Q: The target is a head-tail adaptor protein from Caldilinea sp., and the binder is an antibody Fv, numbered sequentially along each chain.

Target: MASSVVGKNQAATAFNKVWRMLGKPTLSIVVPISEWVLPTGVNYSRHYDQFVDENGVAVNVDWASQPSLSSPFLTRQAPRSVRLQLPGQSTVNEMTVVLPWSSIAQERIAAAWGVNINGQIYRVRSWECQPAGVDDPASIAVQLAEENR

Starting design: VH: DVQLQESGPSLVKPSQTLSLTCSVTGDAVNPNEWSWIRKFPGNRLEYMGYVFGKKLADYNPSLKSRISITRDTSKNQYYLDLNSVTTEDTATYYCANLERFYWGQGTLVTVSA VL: DIVLTQSPATLSVTPGNSVSLSCRASQSVRQYLHWYQQKSHESPRLLIKYAKIRSSGIPSRFRGRGRGTRFRLSINSVETEDFGMYFCQQSGRQQYTFGGGTKLEIK

Predicted complex (target, then binder):
């Protein structure tokens, strides 16, 4: 569709213009745990969602030292807190970010352990290519939620 | 690339232990977890469990009293032991790494008297 | 354990027509739902990973969608090589589980 190619180029140009004006903000897409570099003798337990040593004892592993993909981004919505909490629930910040599309970025978002923005980890809640249903989208819209403890 | 190959007996008698070996070739040793899956007659797949440390493993609760999955990283092998088999354990057994989506070719094990 | 319910159990189709297969999870698995094709005497072949990403070498007529508990695999313009078993598999919870499968057969 000729109009879709023109629309993609216009969207990319518009994205880059705003992105440069805002100081070229970037985020990091942290690889899935299967690709983490773990200390000797440390393994990941899927059952308990935690890292353990050879005796099964919990070990902390720093996500900040793990491989990631850097990407430009723009925010569509500022983070917002959940207004009401059930007993025992924490406040959750959510936001939507937009990334330039590439097949690598799409795959990394789909498999991501988390997304780091300025030291804060967010989980990918959902994502959608824009426009949807085409082979060469212009961007990826990603709904992010702050990590629950 | 990575290849996984199952080996072991194709016929096991009831009440015996079914023992299989998965040999991994092509890539270096380090997928963090190594799995066993089986396919029953009638095309039902069952995830049996995985090993993720030298002796650390998680098993399907339906099998946990009679299954053991272990590995030997020096040989690039991991193993399935299924105790006290019955004819209901007749299936094609696969070793796999489902983090990277690698599958072995499968080996049919028949349990019959 | 997470139960994955696939429907229909059997789907008869004339080549050239399009189909949609369903997989429903008993609890949310977020995007961690994968689709495999398995032909007789072969190992499962990964078609779609993470609900929507085609595996390398998979034709564009295969498309995945869904998140959470409801997932679908679409095959546009079914070809003769597409007949066989289709399984969904989740990697979002504890022990991975498989759906019961959908047999795609020639009408």
């Amino acid at each position: 569709m000729a109009s879709s190619v023109v629309g993609k180029n216009q969207a990319a140009t518009a994205f880059n213009k705003v992105w440069r004006m805002l100081g070229k903000p970037t985020l990091s897409i942290v690889v899935p745990i299967s690709e983490w570099v773990l200390p000797t003798g440390v393994n990941y337990s899927r059952h308990y969602d935690q890292f353990v040593d050879e005796n099964g004892v919990a070990v902390n592993v720093d996500w900040a030292s793990q491989p990631s993909l850097s990407s430009p981004f723009l925010t569509r919505q500022a983070p917002r807190s959940v207004r009401l909490q059930l007993p025992g629930q924490s406040t959750v910040n959510e936001m939507t970010v937009v990334l330039p599309w590439s097949s690598i970025a799409q795959e990394r978002i789909a498999a991501a352990w988390g997304v780091n923005i300025n030291g804060q980890i967010y989980r990918v809640r959902s994502w959608e290519c824009q426009p949807a249903g085409v082979d060469d989208p212009a961007s990826i819209a990603v709904q992010l939620a702050e990590e629950n403890r | 690339d990575v290849q996984l190959q199952e080996s072991g007996p194709s016929l096991v008698k009831p009440s015996q232990t079914l023992s299989l070996t998965c040999s991994v070739t092509g890539d270096a040793v380090n997928p963090n977890e190594w799995s066993w899956i089986r396919k029953f007659p009638g095309n039902r797949l069952e995830y049996m469990g995985y090993v993720f440390g030298k002796k650390l493993a998680d098993y399907n609760p339906s099998l946990k009293s009679r299954i053991s999955i272990t590995r030997d990283t020096s040989k690039n092998q991991y193993y399935l032991d299924l105790n006290s088999v019955t004819t209901e354990d007749t299936a094609t057994y696969y070793c796999a790494n489902l983090e990277r989506f690698y599958w072995g070719q499968g080996t049919l094990v028949t349990v019959s008297a | 354990d997470i139960v994955l319910t696939q429907s229909p159990a059997t789907l008869s189709v004339t080549p050239g027509n399009s189909v949609s297969l369903s997989c429903r999870a008993s609890q949310s698995v977020r995007q961690y739902l994968h689709w495999y094709q398995q032909k007789s005497h072969e190992s499962p072949r990964l078609l779609i990973k993470y609900a929507k990403i085609r595996s390398s070498g998979i034709p564009s007529r295969f498309r995945g969608r869904g998140r959470g508990t409801r997932f679908r695999l679409s095959i546009n313009s079914v070809e003769t090589e597409d007949f066989g078993m289709y399984f969904c598999q989740q990697s979002g919870r504890q022990q991975y589980t498989f759906g019961g499968g959908t047999k795609l057969e020639i009408k």

How does this design sit?

A: Every structure here is a model, and every outcome is predicted from those models rather than measured. Target Arg46 is surrounded by a salt bridge from heavy-chain Glu33, the ring of heavy-chain Tyr50, and hydrogen bonds from heavy-chain Tyr47, light-chain Tyr96 and the light-chain Gln94 backbone. Light-chain CDR2 covers a second patch, around target Glu107, Ala110 and Trp127.

Q: What does heavy-chain Tyr50Val do in CDR2?

A: It brings a large predicted loss. The tyrosine lies against target Arg46, which valine may be too short to reach, but the variant cannot be placed reliably.

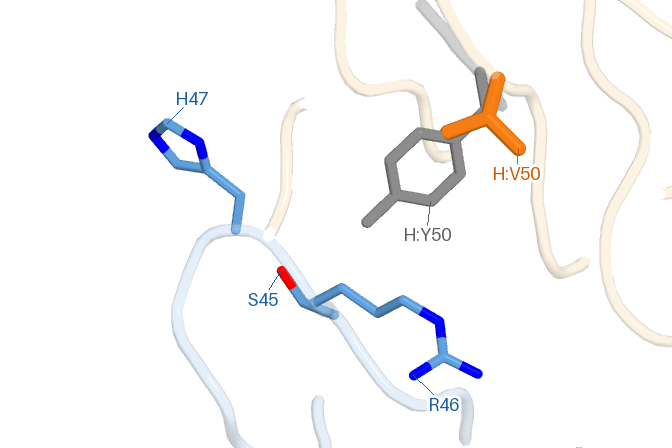
Heavy-chain Tyr50Val, with the old side chain gray, the new one orange, and target Ser45, Arg46 and His47 blue. Here and below, any dashes link polar atoms that lie close in one sampled model; some don't hold up in repeat predictions, and the text doesn't count them.

Q: And heavy-chain Lys54Gln/light-chain Gln94Ser?

A: This ranks higher and becomes the working design. In CDR3, light-chain Ser94 keeps the backbone hydrogen bond to target Arg46 and now rests against it as well as His47. Heavy-chain position 54 trades a faint contact with target Glu54 for one with Asn43. Elsewhere, light-chain Arg54 gains a salt bridge to target Asp135, while some packing on Ala110 and Ser126 goes. Neither change can be credited alone.

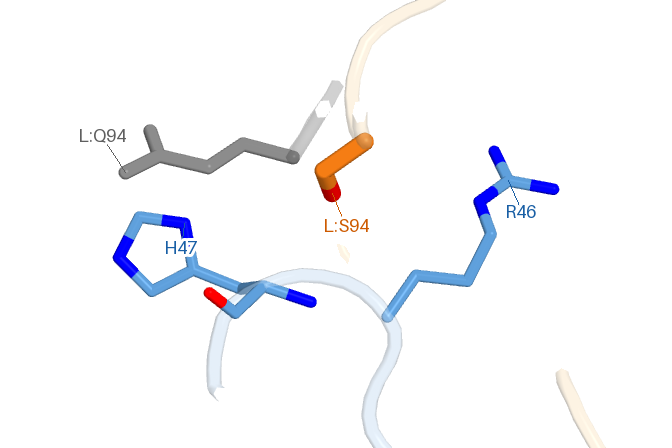
Light-chain Gln94Ser beside target Arg46 and His47.

Q: What about heavy-chain Glu99Arg/light-chain Ser94Ala?

A: The pair is computed to be strongly unfavorable. The new CDR3 arginine meets target Ser34 but puts positive charge near Arg46, a plausible source of repulsion. The alanine keeps the backbone bond but loses target His47.

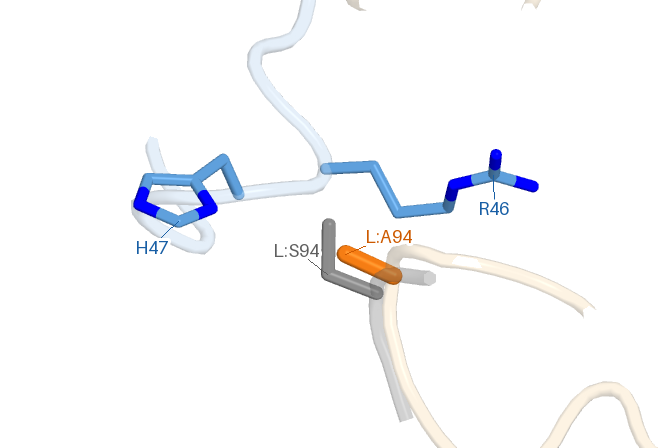
Light-chain Ser94Ala with target Arg46 and His47.

Q: How does light-chain Tyr50Gly/Tyr96Asp fare?

A: It ranks far lower. One ring covering target Ala110 and Ala111 and another holding Arg46 disappear together. Both patches probably suffer, though the model is too uncertain to show new contacts.

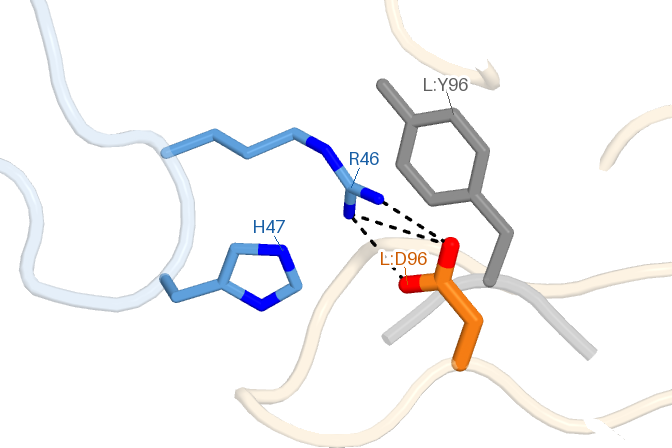
Light-chain Tyr96Asp near target Arg46 and His47.

Q: And light-chain Tyr32Phe, in CDR1?

A: That is a predicted gain, and it is carried forward. Tyrosine grazes target Ala110 and Ala112, while phenylalanine, lacking the hydroxyl, grazes only Ala110. These contacts do not explain the gain.

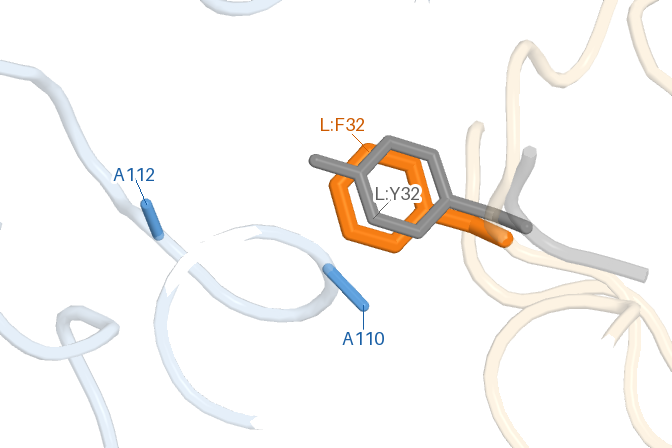
Light-chain Tyr32Phe beside target Ala110 and Ala112.

Q: What happens with light-chain Ser94Glu?

A: A large loss is predicted. Glutamate forms a salt bridge with target Arg46, but the backbone hydrogen bond to that residue is gone. Local fit seems to matter more here than added charge.

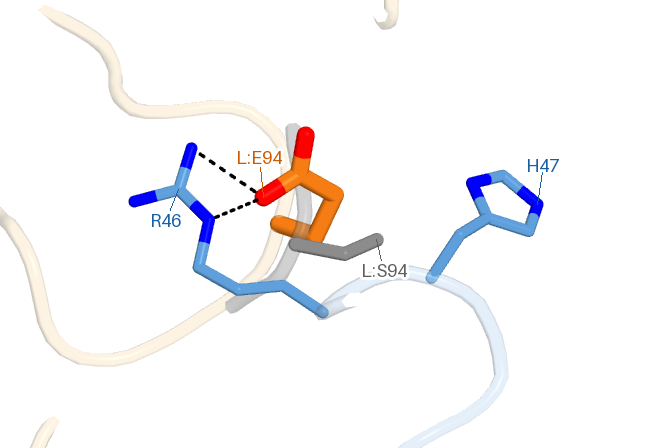
Light-chain Ser94Glu with target Arg46 and His47.

Q: How about heavy-chain Leu56Asn/light-chain Tyr96Gln?

A: The variant ranks far lower. Asparagine, like leucine, only skims target Val52 through Glu54. The glutamine still touches target Arg46, but hydrogen bonds to it from this position and heavy-chain Tyr47 vanish. New backbone bonds to target Asn43 and Arg46 apparently fail to compensate, though either change could be responsible.

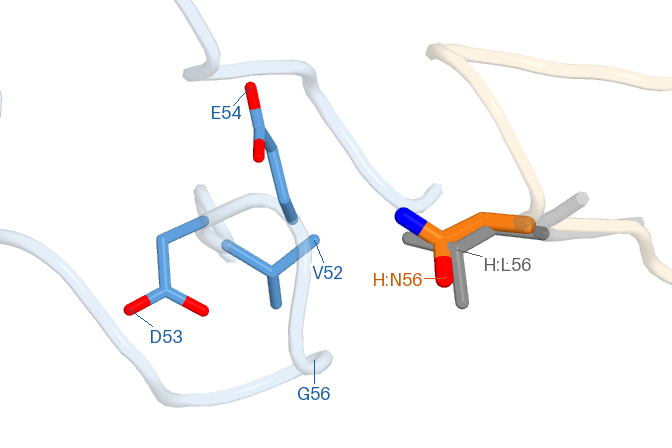
Heavy-chain Leu56Asn near target Val52, Asp53, Glu54 and Gly56.

Q: What does heavy-chain Tyr50Asn give?

A: It is computed to be unfavorable. Asparagine hardly reaches target Arg46, where tyrosine makes close contact. Together with the valine result, this suggests that a broad ring suits the arginine's long side chain and flat tip.

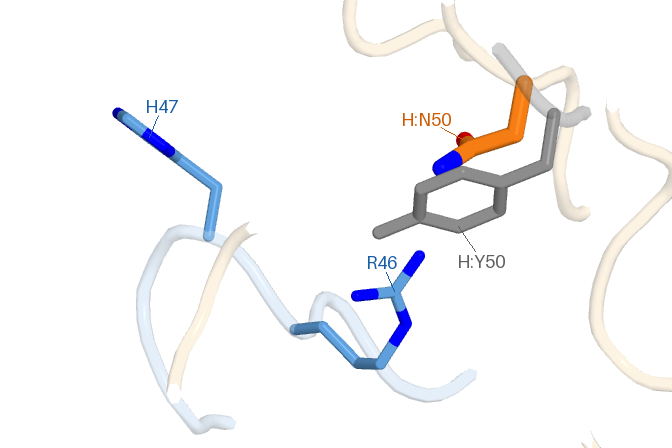
Heavy-chain Tyr50Asn beside target Arg46 and His47.

Q: And heavy-chain Tyr50Phe/light-chain Tyr96Leu?

A: The prediction is a large loss, with no dependable placement. Both tyrosines flank target Arg46, and the light-chain one hydrogen-bonds to it. Both hydroxyls and one ring go at once, so whether phenylalanine alone is tolerated remains unknown.

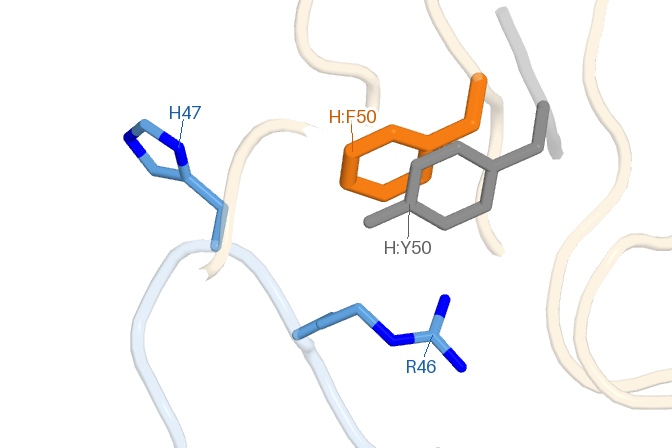
Heavy-chain Tyr50Phe with target Arg46 and His47.

Q: What comes of heavy-chain Glu99Tyr/light-chain Tyr96Asp?

A: It ranks far lower than the working design. The new tyrosine keeps contact with target Ser34 and hydrogen-bonds to Arg46, while the aspartate replaces ring packing and a hydrogen bond with a salt bridge to that arginine. Light-chain Ser94 also stops packing there. The lost fit may outweigh the new bonds.

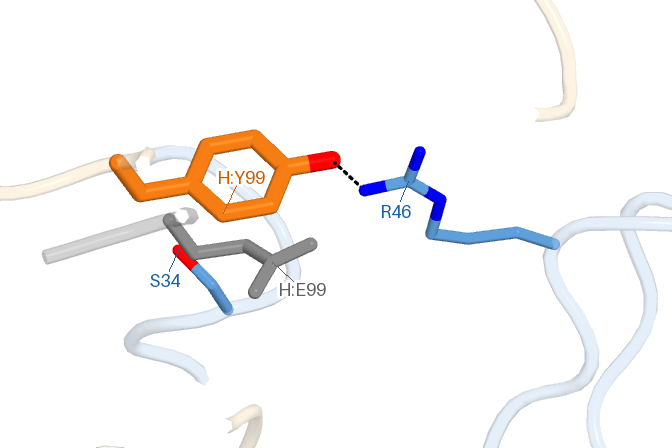
Heavy-chain Glu99Tyr near target Ser34 and Arg46.

Q: What about heavy-chain Phe52Asp, in CDR2?

A: This is computed to be highly unfavorable. Phenylalanine lies along the target strand at Tyr44 and Ser45, whereas aspartate merely brushes Tyr44. A small charged group probably suits this spot poorly, despite new contacts elsewhere with target Asn43 and His47.

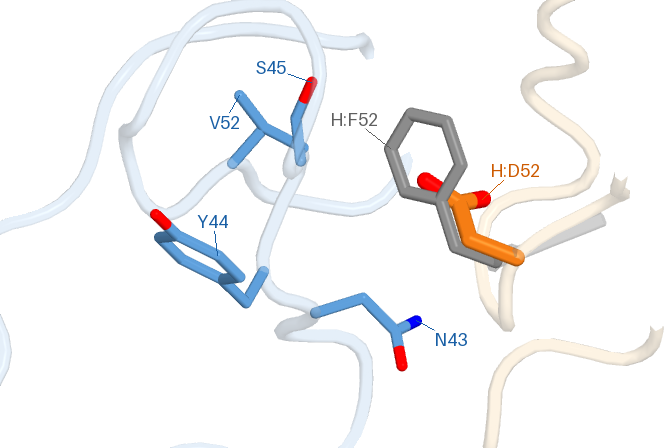
Heavy-chain Phe52Asp beside target Asn43, Tyr44, Ser45 and Val52.

Q: How does heavy-chain Glu99Asp/light-chain Ile53Lys do?

A: It gives a large predicted loss. The glutamate touches target Ser34, and the CDR2 isoleucine nestles among target Gln106, Glu107, Ala110 and Trp127. Aspartate has a shorter reach, and lysine puts a charge where a nonpolar side chain fits. Either could hurt, and the modeled placement is too unsure to separate them.

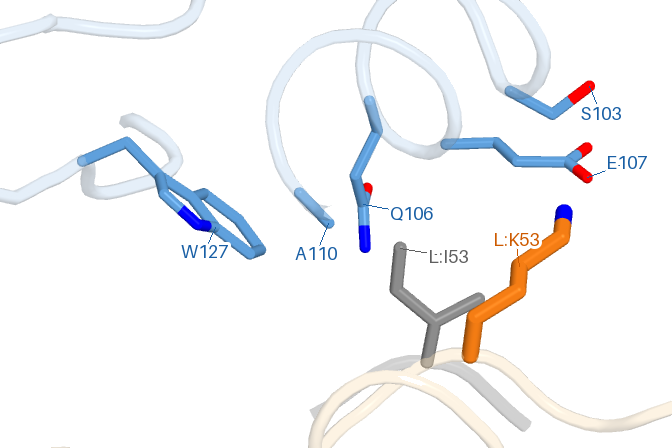
Light-chain Ile53Lys near target Gln106, Glu107, Ala110 and Trp127.

Q: And light-chain Lys52Gln, in CDR2?

A: It yields a large predicted gain and joins the working design. Glutamine stays against target Trp127 but gives up lysine's bond to that backbone and its salt bridge with target Glu128. Light-chain Gln31 drops its bond to target Ala110, takes over the Trp127 backbone bond and settles against Ser126 and Trp127. The benefit may come from letting this neighbor engage the strand.

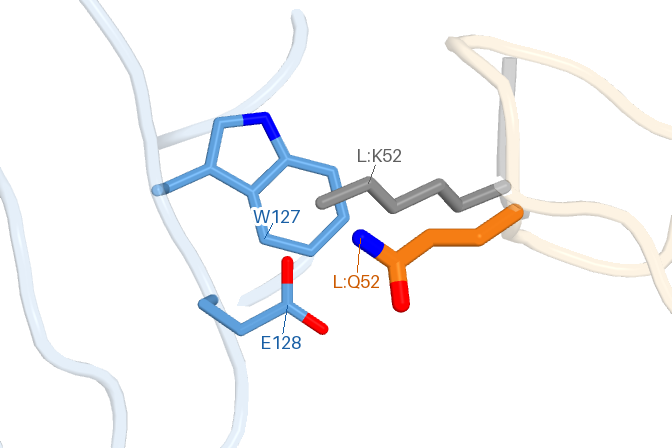
Light-chain Lys52Gln with target Trp127 and Glu128.

Q: What does light-chain Tyr50Leu do in the same loop?

A: It ranks far lower. Leucine still covers target Ala110 and Ala111 on the helix, so its own contacts do not explain the drop. Light-chain Gln31 returns to target Ala110 and leaves Ser126, while light-chain Arg30 and heavy-chain Tyr50 lose their bonds to the target backbone at Val124 and Arg46, respectively. The ring may help seat the whole binder.

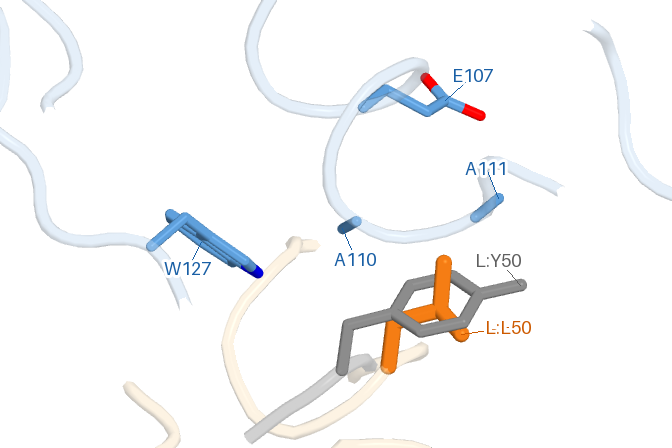
Light-chain Tyr50Leu beside target Glu107, Ala110, Ala111 and Trp127.

Q: What about heavy-chain Asp58Glu/light-chain Arg54Leu?

A: Together they are computed to be strongly unfavorable. Where the CDR2 aspartate only grazes target Ser45 and His47, the longer glutamate hydrogen-bonds to Ser45 and the backbone of Arg46 and His47. Leucine, however, forfeits the salt bridge to target Asp135 and finds no lasting contact, and light-chain Gln31 loses its bond to target Trp127. These losses may dominate, but neither change is tested alone.

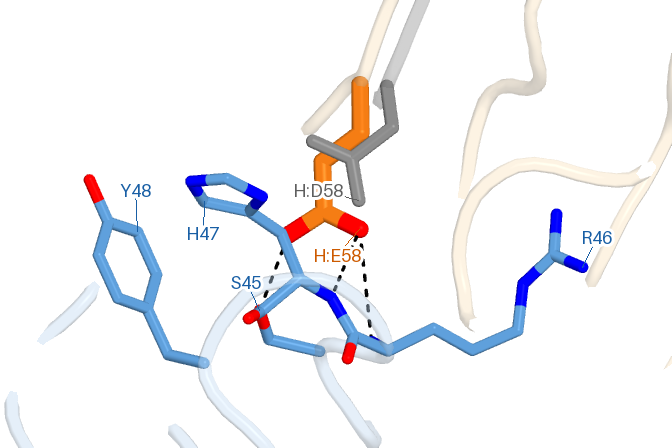
Heavy-chain Asp58Glu with target Ser45, Arg46, His47 and Tyr48.

Q: And heavy-chain Phe52Val?

A: It ranks about level, and the working design keeps phenylalanine. Valine rests on target Asn43 instead of Tyr44 and Ser45. Light-chain Ser94 gains a bond to the target His47 backbone, while heavy-chain Glu33 loses packing against target Arg46. Set beside the aspartate result, this suggests that nonpolar character matters more here than a ring.

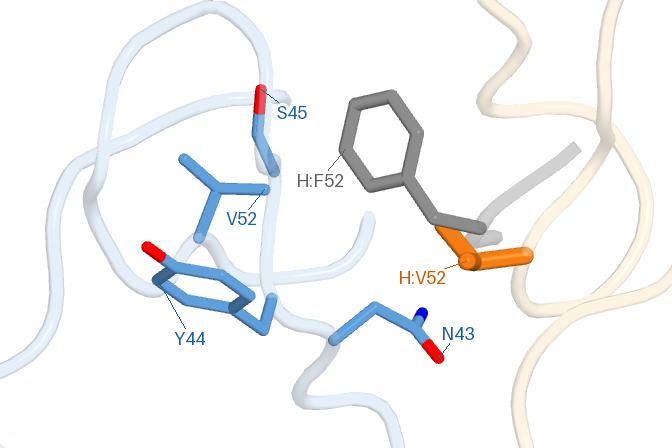
Heavy-chain Phe52Val near target Asn43, Tyr44, Ser45 and Val52.

Q: Which design ranks highest overall?

A: The one carrying heavy-chain Lys54Gln and light-chain Tyr32Phe/Lys52Gln/Gln94Ser. It ranks far higher than the start, and its interface is modeled with confidence.

Final design: VH: DVQLQESGPSLVKPSQTLSLTCSVTGDAVNPNEWSWIRKFPGNRLEYMGYVFGQKLADYNPSLKSRISITRDTSKNQYYLDLNSVTTEDTATYYCANLERFYWGQGTLVTVSA VL: DIVLTQSPATLSVTPGNSVSLSCRASQSVRQFLHWYQQKSHESPRLLIKYAQIRSSGIPSRFRGRGRGTRFRLSINSVETEDFGMYFCQQSGRSQYTFGGGTKLEIK

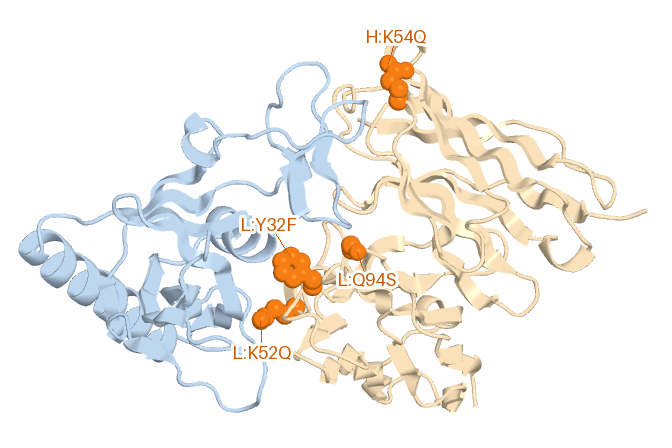
The final complex, with the target pale blue, the binder pale orange and the side chains that differ from the start as orange spheres.

Q: So what does this target want from a binder?

A: The predictions favor enclosing target Arg46 with the acid of heavy-chain Glu33, tyrosines at heavy-chain 47 and 50 and light-chain 96, and a small serine at light-chain 94 whose backbone bonds to it. Beside that pocket, they favor a nonpolar side chain at heavy-chain 52.

On the second patch, they favor the ring of light-chain Tyr50 over the helix, phenylalanine at light-chain 32, and neutral glutamine at light-chain 52, with light-chain Gln31 bonding to target Trp127. Light-chain Ile53, light-chain Arg54 and heavy-chain Glu99 also look worth keeping, though that evidence comes only from paired changes. The predictions disfavor shrinking the tyrosines at position 50 of either chain or at light-chain 96, placing an acid at heavy-chain 52, and trading packing or hydrogen bonds for an extra salt bridge to target Arg46.